User: The target is a zinc-finger domain-containing protein from Bacillus.

Target sequence: MNAKETRIRIINIQEQHCRGCEYLFGSYQHCINTCEQGKEVYQLGKSLSREENTRKKNAEWKWDQLCEETIQLRNTGMSLVEIAKRLKCRASSLRDHLKKRGLYE

Starting minibinder: SIIMLTKTKVMLLIKIAGPQMAEENGYSVEEIKDMVRNATGEIELEKDDDGDPFIYFADQDKDIYISDNSYEYLVDLVNQ

This is the structural model for those sequences.
């Protein structure tokens, strides 16, 4: 089954079972571990992406580097907005990743 | 070009690509779901200057990068 056929099959299953489902906005784990239709959709999604490499543009190691650079720039007196612009990332995302590391303010 | 998305369409994508989206962006799947749940503004499907696709949450000023297959899936959903 080619990529387009796989996407169509996923969409057809989701239109019949997922669009009105109480778990759509709820727990992700229910859909991939418990729901039979959810498990099928998940496996089709994995087959669709099997040959793709995960992009590492914003991966956690990249945020480690950006947060370290932010601390150095903050020590020179730059604001978070100025730092984010210099590092070519969104200030809100940079703030999130700093908070997760205990480095925000 | 910018394509407008609904919360439902993004949640449907997360069901097929949530872990991949999480790893690619340095968030957990639940953090990404929370961005969708909390959205009060437009949710946009865009490409950056390198041609890499992402979802933009305008009210939160956040982006979530996605795979090319995820981009095509969302285009199929919108054009349904």
């Amino acid at each position: 089954m080619n990529a387009k056929e796989t996407r169509i099959r996923i969409i057809n299953i989701q239109e019949q079972h997922c669009r009105g489902c109480e778990y759509l906005f709820g727990s992700y784990q229910h859909c991939i571990n418990t729901c039979e239709q959810g498990k099928e959709v998940y496996q089709l999604g994995k087959s669709l992406s099997r040959e793709e490499n995960t992009r590492k543009k914003n991966a956690e190691w990249k945020w480690d580097q950006l947060c370290e650079e932010t601390i150095q720039l903050r020590n020179t007196g730059m604001s978070l907005v100025e730092i984010a612009k210099r590092l070519k990332c969104r200030a809100s995302s940079l703030r999130d990743h700093l908070k997760k590391r205990g480095l925000y303010e | 070009s910018i394509i407008m998305l609904t919360k439902t369409k993004v949640m449907l994508l997360i069901k097929i690509a949530g872990p991949q989206m999480a790893e690619e962006n340095g968030y957990s799947v639940e953090e990404i779901k929370d961005m969708v749940r909390n959205a009060t503004g437009e949710i946009e499907l865009e490409k950056d200057d390198d041609g890499d696709p992402f979802i933009y949450f305008a009210d939160q000023d956040k982006d979530i990068y996605i795979s090319d297959n995820s981009y095509e899936y969302l285009v199929d959903l919108v054009n349904q």

All structures and binding effects here are computed estimates, untested by experiment.

Binder Asp63 forms a salt bridge from the third strand to target Arg90. Does Asp63Gln weaken or strengthen the association?

Advisor: It is predicted to weaken it greatly, so the starting design remains the template, the best design so far. The mutant has no reliable bound arrangement from which to read contacts. Neutral glutamine presumably cannot replace the charge pairing with Arg90.

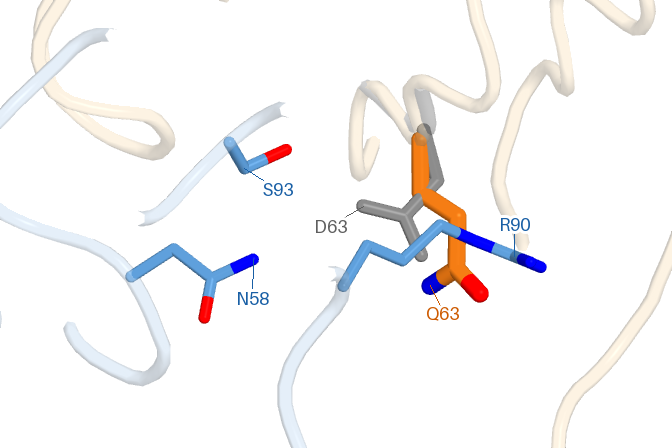
Asp63Gln, overlaid on the earlier pose near target Asn58, Arg90 and Ser93, with the old side chain gray, the new one orange and target residues blue. These views use one predicted model apiece and draw its polar contacts as dashes; only those that persist from model to model count as bonds in the text.

User: Binder loop residue Tyr27 touches target His97 and hydrogen-bonds to Asp96, while binder Asn69, in helix 3, hydrogen-bonds to target Leu48 and Glu52. Does Tyr27Leu with Asn69Val damage the interface?

Advisor: Yes, predicted binding suffers badly, and the template stands. Leu27 only grazes target Lys100. Val69 still touches Leu48 and Glu52, but hydrogen-bonds only through its backbone. Losing polar side chains probably matters, though neither edit can be blamed alone.

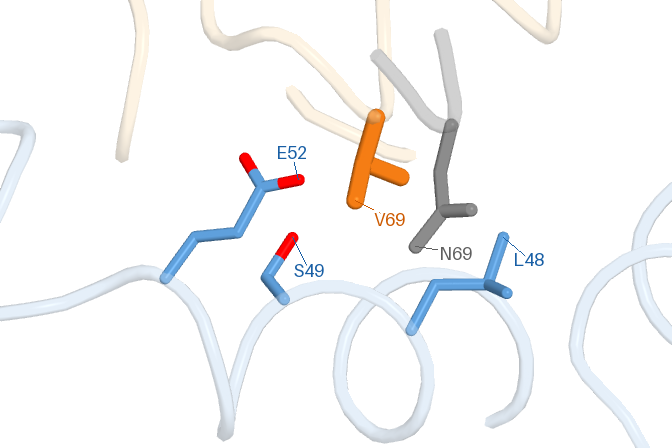
Asn69Val beside target Leu48, Ser49 and Glu52.

User: In binder helix 1, Ile16 rests against target Ile10 and Val41, and binder Pro19 against target Tyr28 and Tyr42. Is Ile16Phe with Pro19Glu a downgrade?

Advisor: No, a predicted upgrade, and both edits enter the template. Both positions keep their partners, while Phe16 also reaches target Gly45 and Glu19 hydrogen-bonds to Tyr42. The ring plausibly fills space left by the tiny glycine, and a carboxylate suits a tyrosine hydroxyl, but this mutant cannot separate their effects.

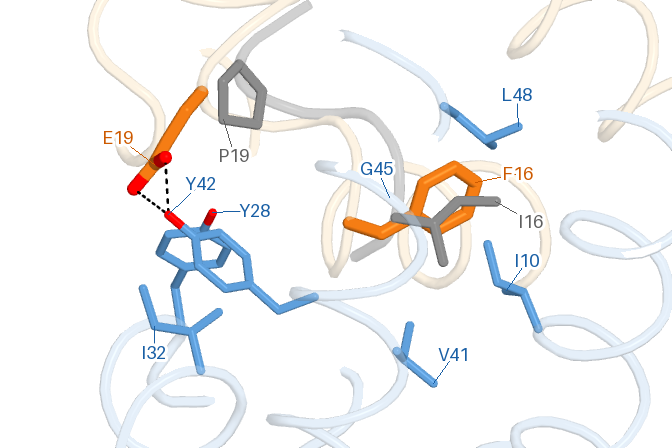
Ile16Phe and Pro19Glu among target Ile10, Tyr28, Val41, Tyr42 and Gly45.

User: Asp76, in binder helix 3, forms a salt bridge with target Arg7. Does Asp76Glu weaken or strengthen binding?

Advisor: Neither, by prediction, so the template stays. Glu76 keeps the bridge and also lies against Arg7, suggesting that either acid serves.

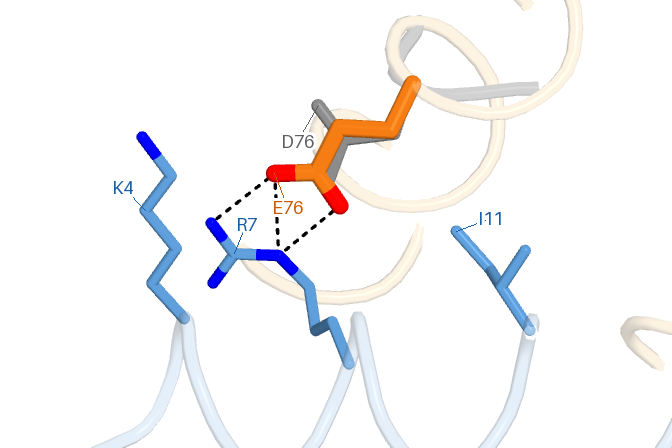
Asp76Glu near target Lys4, Arg7 and Ile11.

User: Leu12, in binder helix 1, nestles among target Gln14, Cys18, Arg19 and Leu24. Does Leu12Glu harm the interface?

Advisor: Yes, binding is expected to suffer greatly, and the edit is dropped. Glu12 gains a salt bridge to Arg19 but loses Cys18. The new pairing probably cannot repay the cost of putting a charge in a partly nonpolar patch.

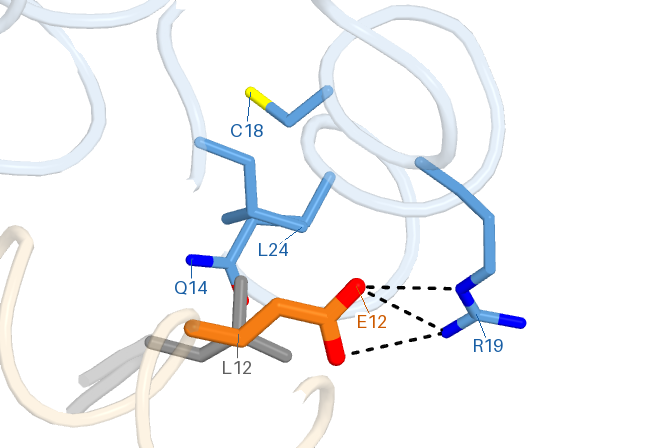
Leu12Glu among target Gln14, Cys18, Arg19 and Leu24.

User: Glu72, in binder helix 3, leans on target Arg7. Should Glu72Lys count as a downgrade?

Advisor: No, essentially a lateral move in predicted binding, leaving the template unchanged. Lys72 still touches Arg7, so this contact seems indifferent to charge.

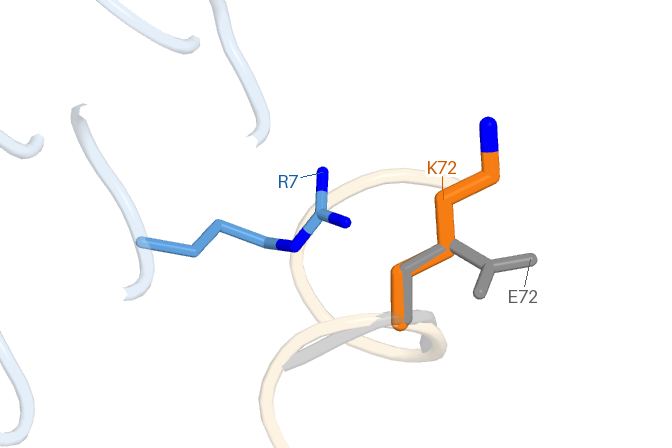
Glu72Lys beside target Arg7.

User: Lys15, in binder helix 1, hydrogen-bonds to the backbone of target Tyr23 and Leu24 and touches Cys31. Binder loop residue Asp49 brushes target Lys88. Does Lys15Arg with Asp49Phe weaken or strengthen the association?

Advisor: It sharply weakens the modeled association, and neither edit is kept. Arg15 touches target Cys18, Leu24 and Cys31 without those hydrogen bonds. Phe49 meets target Lys62, Trp63 and Leu66, the binder shifts, and its Tyr27 loses the hydrogen bond to target Asp96. Either edit could be responsible.

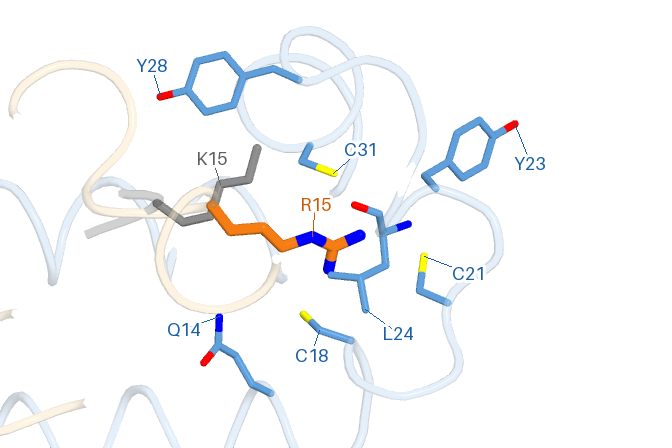
Lys15Arg near target Cys18, Tyr23, Leu24 and Cys31.

User: Glu23, in binder helix 1, makes a salt bridge with target Lys56. Does Glu23Trp damage the interface?

Advisor: No, predicted binding holds about level, and the template stays. Trp23 merely skims target Asn53, Ala59 and Glu60, so the lost bridge appears dispensable.

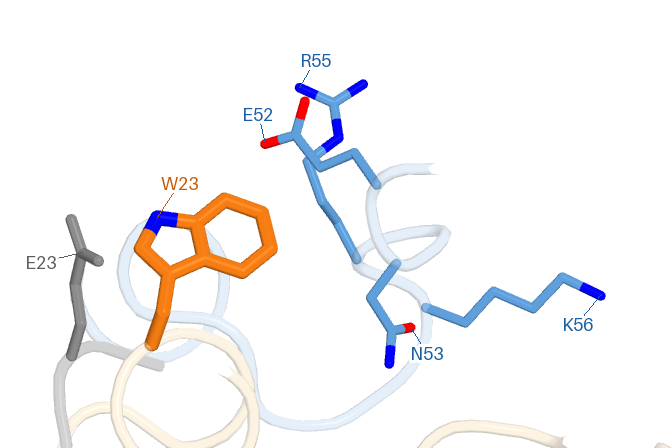
Glu23Trp near target Glu52, Asn53, Arg55 and Lys56.

User: Binder Lys15 bonds to the target backbone at Tyr23 and Leu24, and binder Asp63 engages target Arg90 and Ser93. Is Lys15Arg with Asp63Ser a step down?

Advisor: Yes, a predicted downgrade, so both are dropped. Arg15 again touches target Cys18, Leu24 and Cys31 without the backbone bonds, and Ser63 finds no lasting partner. Both losses could matter. The contacts don't explain why this costs less than Asp63Gln does.

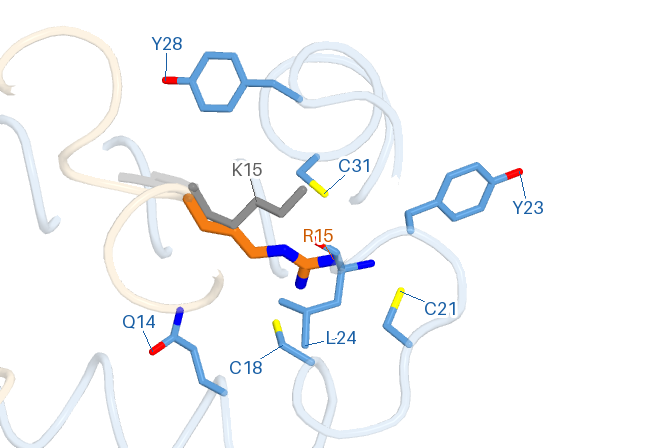
Lys15Arg with target Cys18, Tyr23, Leu24 and Cys31.

User: Asp68, in binder helix 3, has a salt bridge to target Arg55 and a backbone hydrogen bond to target Glu52. Does Asp68Trp weaken or strengthen binding?

Advisor: It weakens computed binding, and the template stands. Trp68 retains only the backbone bond, which points to the missing charge pair as the cause.

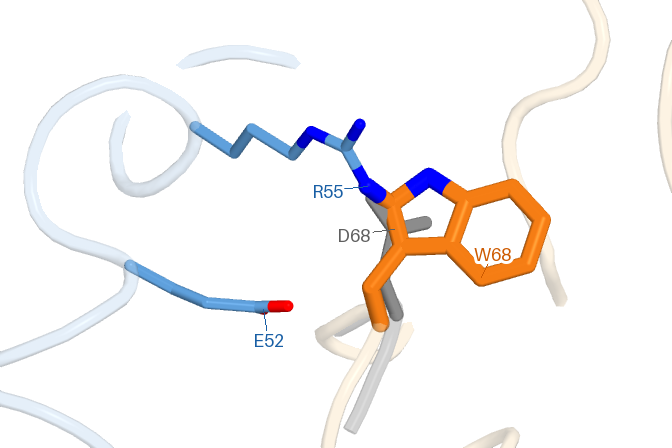
Asp68Trp beside target Glu52 and Arg55.

User: Val29, in binder helix 2, touches target Tyr28, and binder Asp76 pairs with target Arg7. Does Val29Ile with Asp76Glu hurt the interface?

Advisor: No, binding is expected to hold, though neither edit is adopted. Both residues keep their partners, and the extra carbon in each seems to add little.

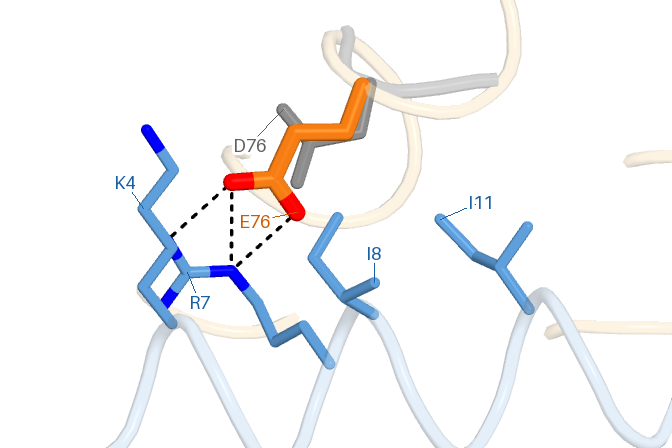
Asp76Glu near target Lys4, Arg7, Ile8 and Ile11.

User: Lys9, in binder helix 1, sits near the similarly charged target Arg19, while binder Asp76 bridges to target Arg7. Is Lys9Asp with Asp76Glu a downgrade?

Advisor: No, a predicted upgrade, and this mutant becomes the template. Asp9 hardly reaches Arg19, and Glu76 keeps its bridge. Because Asp76Glu alone makes little difference, the gain likely comes from Lys9Asp relieving repulsion between positive charges.

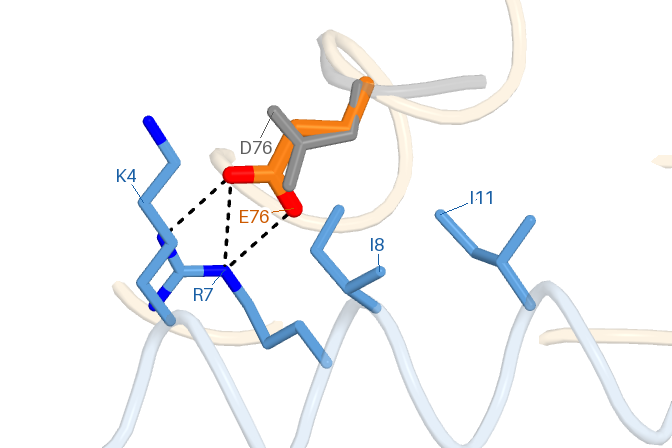
Asp76Glu with target Lys4, Arg7, Ile8 and Ile11.

User: Binder Glu23 now rests against target Lys56. Does Glu23Asp weaken or strengthen the association?

Advisor: It is predicted to do neither, so the template stays. Asp23 forms a salt bridge with Lys56, but as the tryptophan mutant also suggests, that pairing seems worth little.

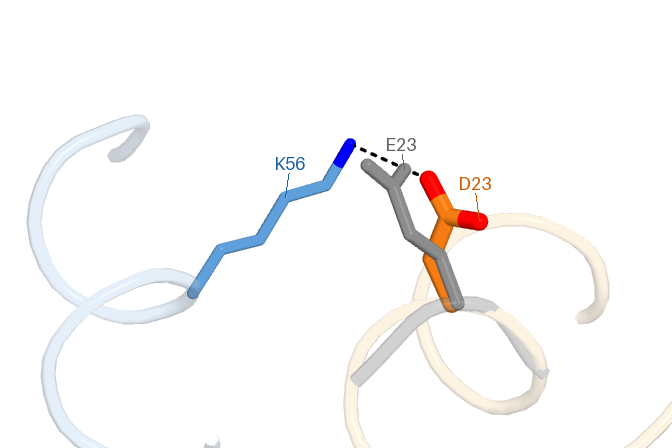
Glu23Asp beside target Lys56.

User: Binder Phe16 covers target Ile10, Val41 and Gly45. Does the reversion Phe16Ile damage the interface?

Advisor: Yes, modeled binding suffers, and Phe16 stays. Ile16 keeps Ile10 and Val41 but no longer reaches Gly45. This isolates a benefit of the ring, probably its fuller fit against the target helix.

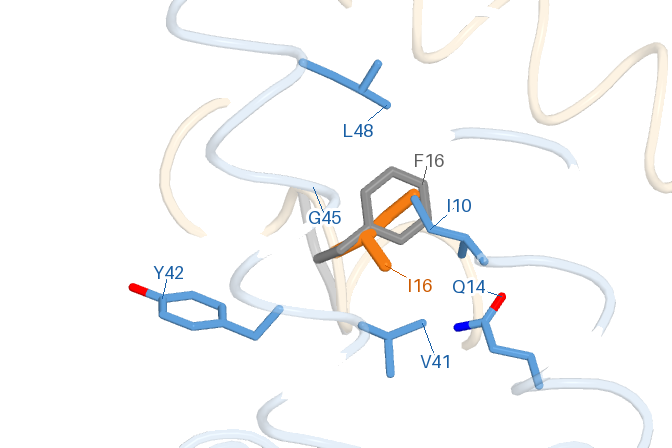
Phe16Ile among target Ile10, Val41, Gly45 and Leu48.

User: Tyr73, in binder helix 3, lies against target Ile11 and hydrogen-bonds to target Gln14. Is Tyr73Leu a downgrade from the template?

Advisor: Yes, a large predicted downgrade, so Tyr73 stays. Leu73 touches target Arg7, Ile10 and Ile11 but loses the Gln14 bond, and binder Lys15 loses its bonds to the target backbone. Nonpolar contact apparently cannot replace a ring that also positions a hydroxyl.

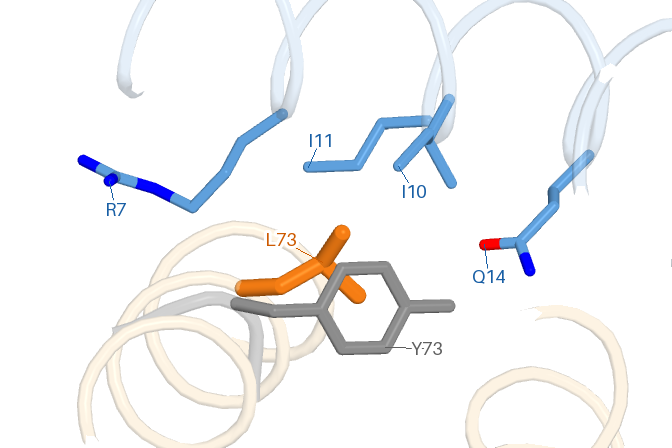
Tyr73Leu near target Arg7, Ile10, Ile11 and Gln14.

User: Lys33, in binder helix 2, touches target Tyr28 and hydrogen-bonds to the backbone of target Gly26. Does Lys33Met weaken or strengthen binding?

Advisor: It strengthens predicted binding and joins the template. Met33 stays against Tyr28, while binder Arg37 takes up the Gly26 bond and settles against target Phe25. An uncharged chain may suit the tyrosine ring better when a neighbor can satisfy the backbone.

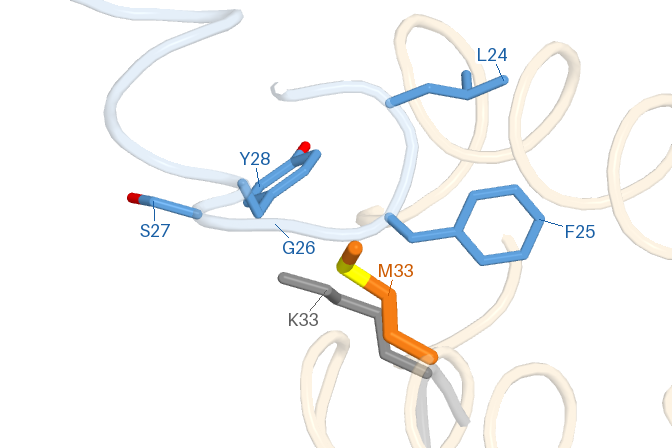
Lys33Met near target Phe25, Gly26 and Tyr28.

User: Asp61, on the binder's third strand, touches target Arg90, and the binder's terminal Gln80 hydrogen-bonds to target Glu15. Does Asp61Ala with Gln80Asn damage the interface?

Advisor: No, computed binding stays about the same, and the template is unchanged. Ala61 makes a backbone hydrogen bond to target Ser92, and Asn80 only brushes target Ile11 and Glu15. Neither original side chain appears essential.

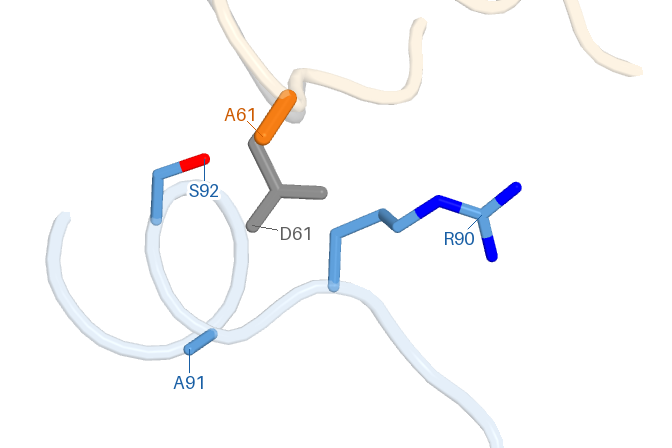
Asp61Ala beside target Arg90, Ala91 and Ser92.

User: Which design is best overall, and what does this target want from a binder?

Advisor: The best carries Lys9Asp, Ile16Phe, Pro19Glu, Lys33Met and Asp76Glu, and is predicted to bind far better than the start.

Its sequence: SIIMLTKTDVMLLIKFAGEQMAEENGYSVEEIMDMVRNATGEIELEKDDDGDPFIYFADQDKDIYISDNSYEYLVELVNQ

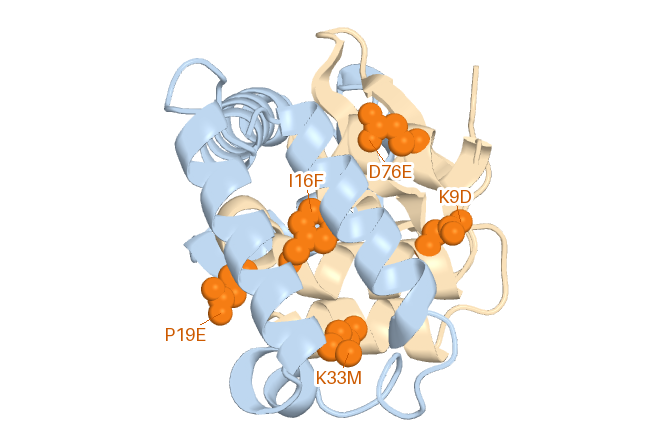
The final complex, with the target pale blue, the binder pale orange and side chains that differ from the start as orange spheres.

The predictions favor nonpolar side chains on the binder's first two helices: leucine at 12 against target Cys18 and Leu24, phenylalanine at 16 over target Ile10, Val41, Gly45 and Leu48, and methionine at 33 against target Tyr28. They also favor tyrosine at 73 bonding to target Gln14, aspartates at 63 and 68 facing target Arg90 and Arg55, and aspartate over lysine at 9, near target Arg19.

Binder Lys15, Glu19, Tyr27 and Asn69 look worth keeping for their hydrogen bonds, although that evidence comes only from paired edits. Binder positions 23, 29, 61, 72, 76 and 80 tolerate the substitutions tried.

The predictions argue against putting an acid at binder position 12, trading the rings at 16 or 73 for smaller aliphatic chains, or removing the charge at 63 or 68. A new salt bridge alone is no assurance of better predicted binding.